Nanobody mutations against heat shock protein HslJ

Target, HslJ from Hasllibacter halocynthiae (possibly a single domain): MRYLTLAVSMALAGCAATSEGETSLVGLWTVTEIGGAAPAGEEPAELGFAEDGALSGSTGCNRVLGTWVAEGGTLNIEQPGTTMRLCAPAAMEQERRFLDIVATVETWGVEDGVLVIAGPEGTIRAVR

Starting nanobody, numbered sequentially along the chain: QVQLVESGGGLVQAGGSLRLSCAASGRSISDFSVGWFRQAPGKEREFVAVVDWLDDSTDYAHSVKGRFTISRDNAKNTVYLQMNSLKPEDTAVYYCAVRERLGPIRFKIYWGQGTQVTVSS

Backbone model:
């Protein structure tokens, strides 16, 4: 008998149907900070998280490959590997920091459109 | 371990050519990405050229593209840098380097001693 009270939810249904498409880790992220420093060099550093669990990306020097598993706020990157290109010294120093963080990552989250991944070796921040 | 010895540097007039050699010993260069770097007095060491270990693709700094060519000769375990149309701003010590993979995400870089290139106007 009390069916007339449900008319208010029409506005909320529209918002719920368009729930954040970026609530997940999935997608390509452009790195803005690696271990407290802005990225060096001309080539961007990137992290890509595919729906099938493939990790892709760039250190700003080499391409990155691997697999990822996330559950709740946890993130595990498995079997990370790279190509073996020589680059400018600053880019190779950044690459070392990038890979140390990625190989030891424990958590992820997105806040105001900023991805943060973190672990014992530091934090990477990225945007899409 | 790998040891790298550069040679072929010297004095050359602007517009001239030189060919640098990087002789490797201890390991085969076919196992490495190999590159050339240079350092002018009072400046940081900068990238010049690389040849990739996997597919032999090459890349060059913008300042040398079209003038310099990196190549390798696996039979001689040697990497070359052909430098054409030399300019005074190419004056530097030139270093050969290789990147050794120690693990999936771990590397070591070995450097040569360097060879001086001086380009006079």
């Amino acid at each position: 008998m009390r069916y007339l009270t449900l008319a208010v939810s029409m506005a909320l249904a529209g918002c719920a149907a368009t729930s954040e498409g970026e609530t997940s880790l999935v997608g390509l992220w452009t790195v803005t900070e690696i271990g407290g420093a802005a990225p060096a060099g001309e080539e961007p550093a990137e992290l890509g998280f595919a729906e099938d669990g493939a990790l892709s990306g760039s250190t700003g020097c080499n391409r990155v490959l691997g697999t990822w598993v996330a559950e709740g706020g946890t993130l595990n990157i498995e079997q990370p590997g790279t190509t073996m290109r020589l680059c400018a010294p600053a880019a190779m120093e950044q690459e070392r920091r990038f890979l140390d963080i990625v190989a030891t990552v424990e958590t992820w989250g997105v806040e105001d459109g900023v991805l943060v991944i973190a672990g014992p070796e530091g934090t990477i921040r990225a945007v899409r | 371990q790998v040891q790298l010895v550069e040679s072929g540097g010297g004095l050359v007039q602007a517009g001239g050519s030189l060919r640098l050699s990087c002789a490797a010993s201890g390991r085969s260069i076919s196992d490495f990405s190999v590159g050339w770097f240079r350092q002018a007095p009072g400046k940081e060491r900068e990238f010049v050229a690389v040849v990739d270990w996997l597919d032999d693709s090459t890349d060059y700094a913008h300042s040398v593209k079209g003038r310099f060519t990196i190549s390798r000769d696996n039979a001689k375990n040697t990497v070359y840098l052909q430098m054409n149309s030399l300019k005074p701003e190419d004056t530097a010590v030139y270093y050969c380097a290789v990147r050794e993979r120690l693990g999936p995400i771990r590397f070591k870089i070995y450097w040569g001693q360097g060879t001086q290139v001086t380009v006079s106007s």

The site centred on the target's P80 to A88 loop and nearby helical residues, including P89, M92, E95 and L99. The binder's S33, R99 and R101 hydrogen-bonded to the loop backbone, while its W53, V50 and I105 rested on the target's M84, L86 and P80, respectively. All structures and binding outcomes here are computer predictions, not measurements.

The first mutant was V98E+I105F, in CDR3, and its predicted hold on the target was looser. Position 98 only grazed the target's L86 with either side chain. I105 had lain against the target's P80 and L99, and phenylalanine also reached V64, G81, T82, V102 and A103. Those contacts did not explain the loss, though a charge at the normally inward-facing position 98 may have been costly.

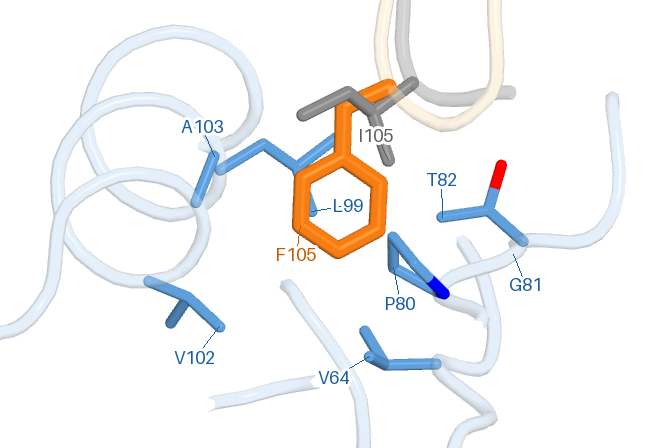
I105F beside the target's P80, L99 and V102, with the old side chain gray, the new one orange and target residues blue. In every panel, a dashed line is a polar contact in that particular model; a bond that most other predictions lack is treated as absent in the text.

In silico, the I105M mutant's affinity was on par with the running best, still the starting design. Methionine kept the target's P80 and L99 and added V102 and A103. This largely nonpolar patch seemed to accept a flexible chain without rewarding it.

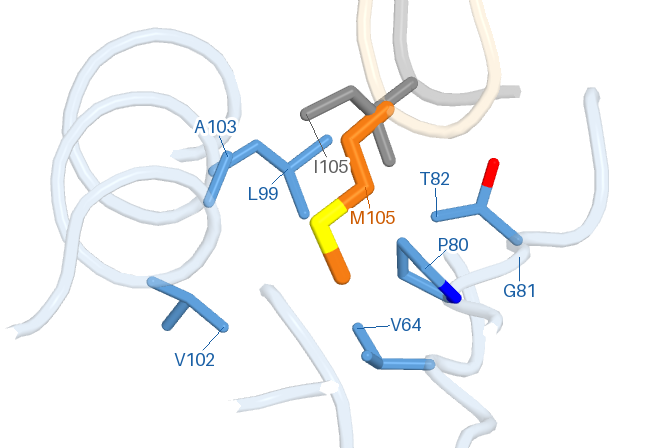
I105M near the target's P80, L99, V102 and A103.

In the V34L+R99K mutant, predicted recognition of the target improved, making it the running best. Position 34, in CDR1, remained at the fringe of the target's L86. In CDR3, lysine preserved arginine's hydrogen bond to the target's R85 backbone, salt bridge to E95 and contact with L86, but leaned on M84 instead of M92. The slimmer cation may have fitted better, although neither mutation was tested alone.

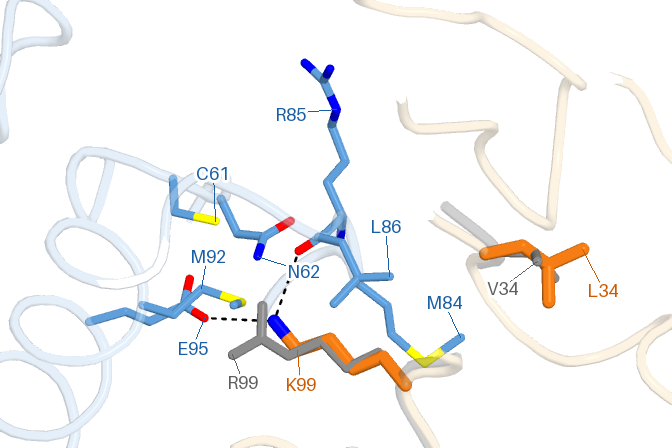
V34L+R99K with the target's M84, R85, L86, M92 and E95.

D31F+F32L, in CDR1, left the predicted hold neither tighter nor looser and was not kept. Both positions merely brushed the target's M84 before and after, so the new side chains probably had little surface to bury.

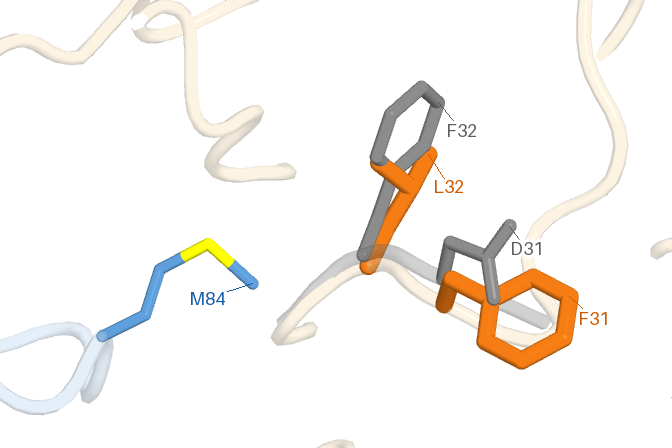
D31F+F32L and the target's M84.

The computed affinity of F107L+I109V, in CDR3, improved over the running best, and both mutations were carried forward. Leucine retained phenylalanine's contact with the target's M84 and added L99, while valine retained isoleucine's contact with M92 and added L86. The binder's I105 also reached the target's V102 and A103, and its R101 gained a hydrogen bond to T82, although some contacts elsewhere were lost. Together, the smaller side chains may have let CDR3 settle closer.

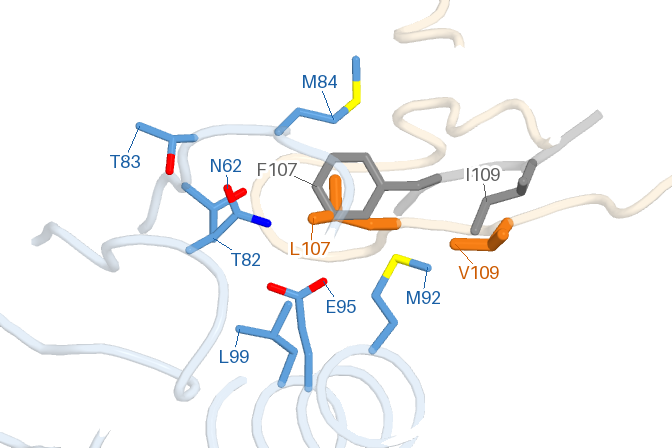
F107L+I109V among the target's M84, M92 and L99.

With L34Y+R101F, modelled recognition was far poorer than in the running best. Tyrosine at 34 stayed as peripheral as leucine. In CDR3, R101 had hydrogen-bonded to the target's T82, including its backbone, whereas phenylalanine could only rest against M84. Losing that polar anchor was a plausible cause, but the bulky tyrosine could also have disturbed the nanobody's core.

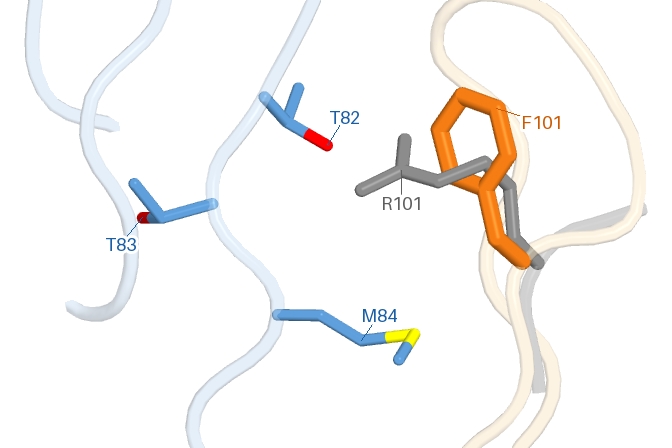
R101F beside the target's T82, T83 and M84.

G35A, in CDR1, made the predicted hold far looser. Glycine had scarcely met the target's L86, and alanine now pressed against it. The added methyl group probably took space that L86 needed, turning an apparent new contact into crowding.

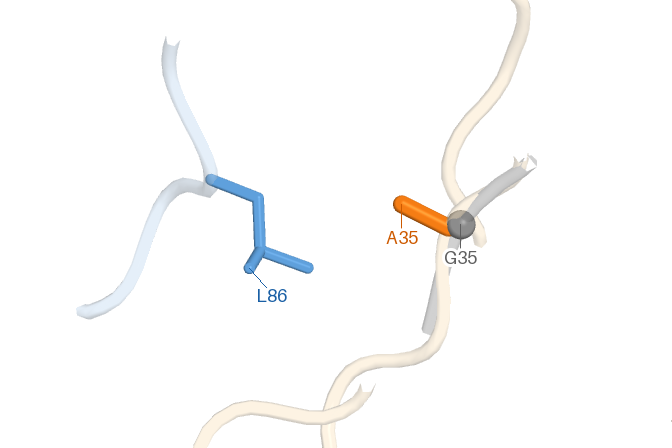
G35A and the target's L86.

In silico, the S33F mutant's affinity fell far below that of the running best. This CDR1 serine had hydrogen-bonded to the backbone of the target's M84. The mutant could not be placed reliably, so its contacts were unknown, but phenylalanine lacks the hydroxyl and was likely too large so near the target's main chain.

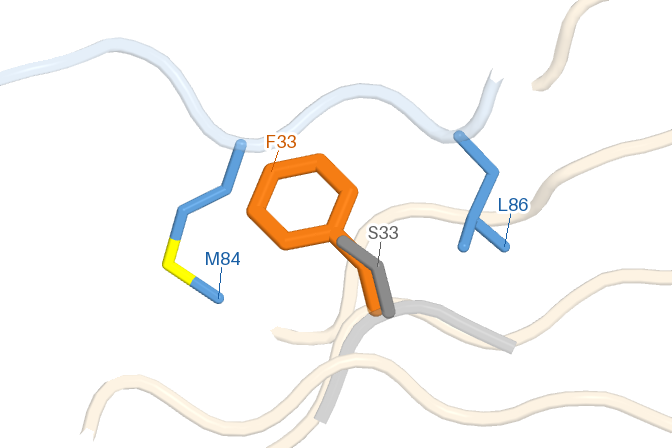
S33F with the target's M84 and L86.

In the K99Y+P104W mutant, predicted recognition was far poorer, and the model found no convincing arrangement of the complex. Tyrosine could not reproduce K99's salt bridge to the target's E95. Tryptophan replaced a proline that had skimmed the target's P80, G81 and T82 and may have shaped CDR3. Either mutation could have been responsible.

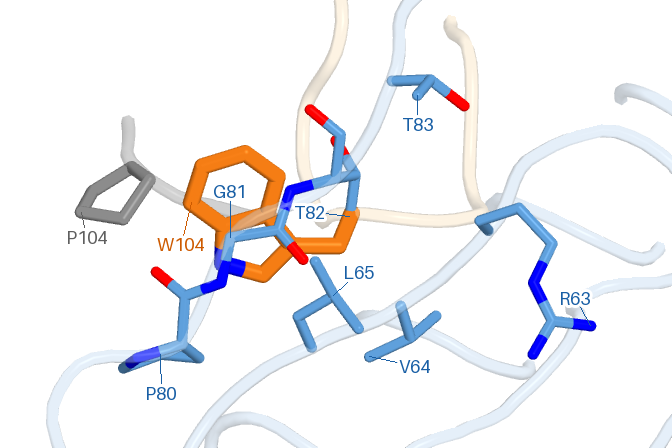
P104W, overlaid on the earlier design's pose, near the target's P80, G81 and T82.

F32M, in CDR1, tightened the predicted hold and joined the running best. Phenylalanine had made no consistent contact in the preceding design, and methionine only grazed the target's M84. So light a touch did not account for the gain, which may have come from the shape of the binder's loop.

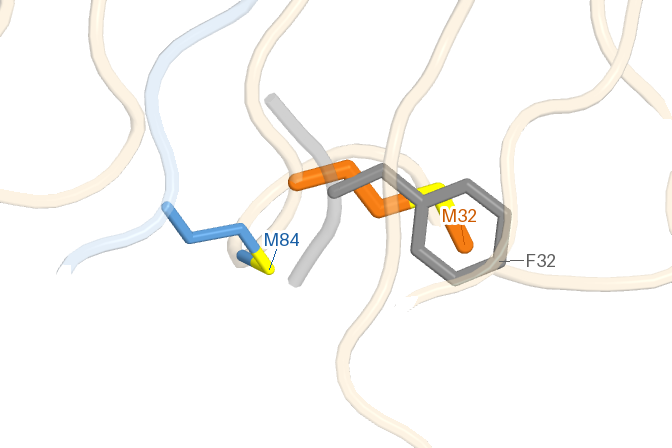
F32M and the target's M84.

The computed affinity of K99L+R101T declined sharply relative to the running best, and no dependable binding geometry emerged. Leucine removed the charge facing the target's E95 and could not donate a side-chain hydrogen bond to the R85 backbone. Threonine was probably too short to reach the target's T82 as arginine had. Their separate costs could not be told apart.

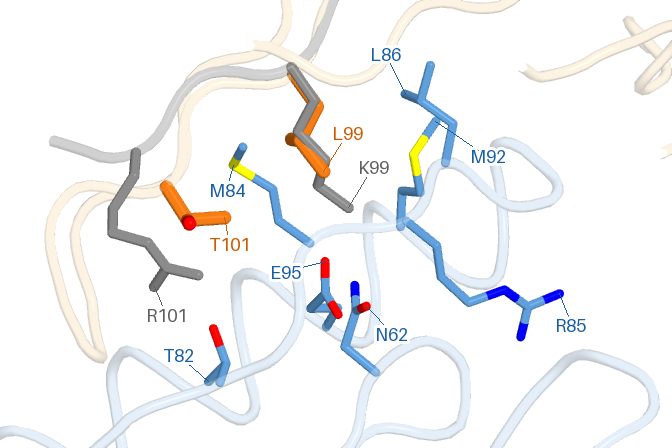
K99L+R101T, overlaid on the earlier design's pose, with the target's T82, R85 and E95.

With I105F alone, modelled recognition was about equal to that of the running best, and isoleucine stayed. The ring added the target's V64 and L99 to the existing contacts with P80, G81, T82, V102 and A103. As with methionine, wider coverage brought no benefit. This pointed to V98E as the liability in the first mutant, although the background had since changed.

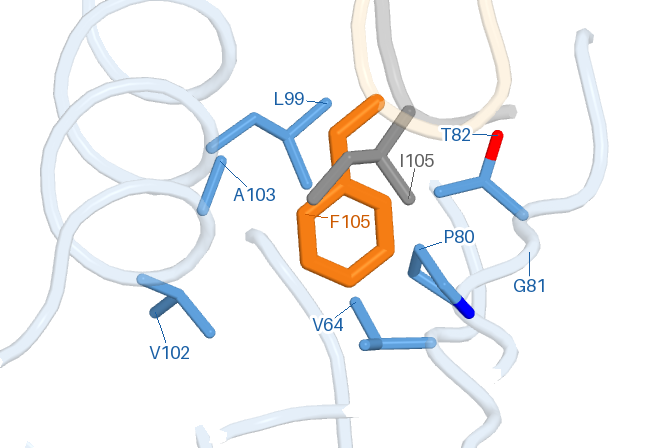
I105F with the target's V64, P80, L99, V102 and A103.

K99R+R101K made the predicted hold far looser. Arginine at 99 kept the links to the target's R85 and E95 but shifted from M84 back to M92. Lysine at 101 still bonded to the T82 backbone and touched M84, but lost arginine's additional hydrogen bonding to T82. The binder's L107 also came away from the target's L99. Both charges were preserved, so side-chain shape and hydrogen-bond geometry seemed to matter as well.

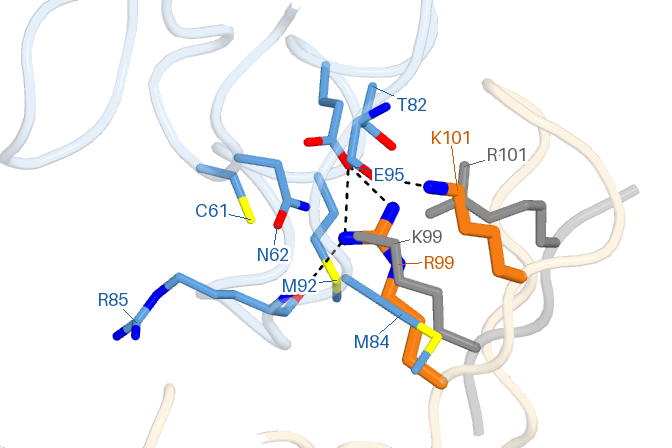
K99R+R101K with the target's T82, M84, R85, M92 and E95.

In silico, the L107M mutant's affinity declined relative to the running best. Methionine stayed on the target's M84 but lay against the charged E95 instead of the nonpolar L99. The binder's R101 and I105 also lost some of their contact with the target's T82. Branched leucine may have braced CDR3 better than the flexible chain did.

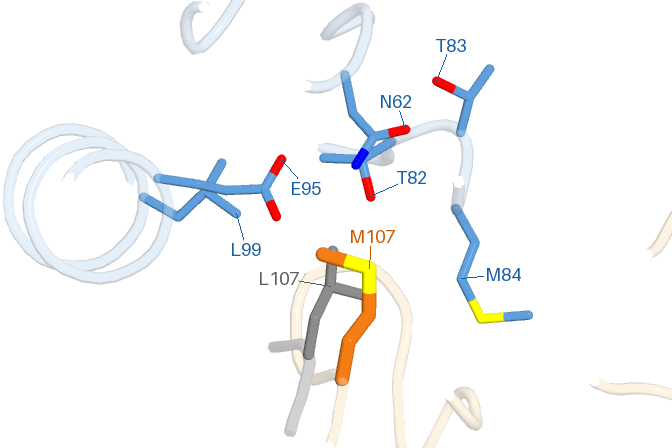
L107M among the target's M84, E95 and L99.

In the D31W+D52V mutant, predicted recognition was poorer than in the running best. Tryptophan at 31 gained nothing beyond aspartate's glancing contact with the target's M84. In CDR2, D52 had sat loosely beside the target's M84 and R85, and valine lay directly against R85. Removing negative charge near that arginine may have hurt, but the mutation was not tested alone.

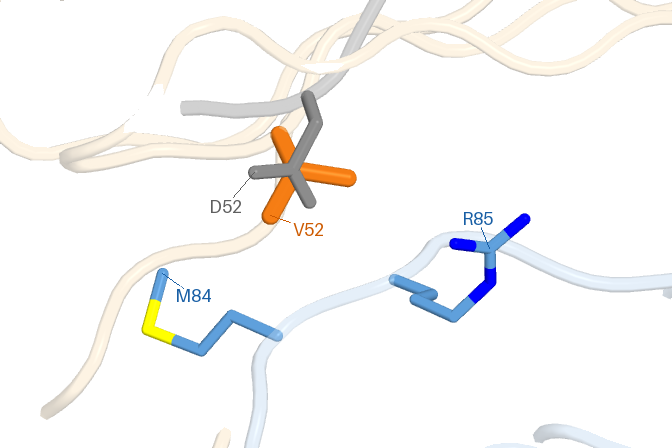
D52V beside the target's M84 and R85.

The best design overall carried F32M+V34L+R99K+F107L+I109V. It was predicted to bind far better than the start, with a confidently modelled interface.

Final nanobody: QVQLVESGGGLVQAGGSLRLSCAASGRSISDMSLGWFRQAPGKEREFVAVVDWLDDSTDYAHSVKGRFTISRDNAKNTVYLQMNSLKPEDTAVYYCAVKERLGPIRLKVYWGQGTQVTVSS

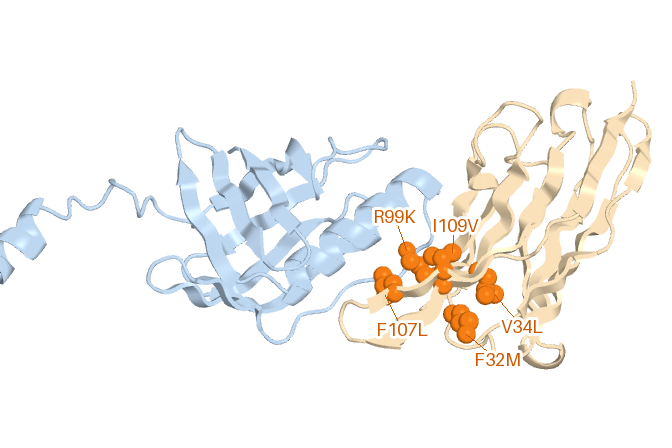
The final complex, with the target pale blue, the binder pale orange and side chains that differ from the start as orange spheres.

For this target, the predictions favored polar anchors along the exposed loop. These were the binder's S33 for the target's M84 backbone, K99 for the R85 backbone and E95, and R101 for T82. Around them, nonpolar side chains carried the interface: the binder's V50, W53, L107 and V109 covered the target's L86, M84, L99 and M92, while framework F37, R45 and W111 lay against P89. Compact aliphatic residues were favored as a pair at binder positions 107 and 109, and methionine at 32 helped for unclear reasons. Position 105 accepted isoleucine, methionine or phenylalanine without a clear preference.

The predictions argued against adding bulk at binder positions 33 and 35, or using methionine at 107. Every mutant that replaced R101 or removed the positive charge at 99 fared far worse, though each carried a second mutation. With the same caveat, a charge at 98 and the loss of D52 looked unfavorable. Extra contacts alone were a poor guide to predicted affinity.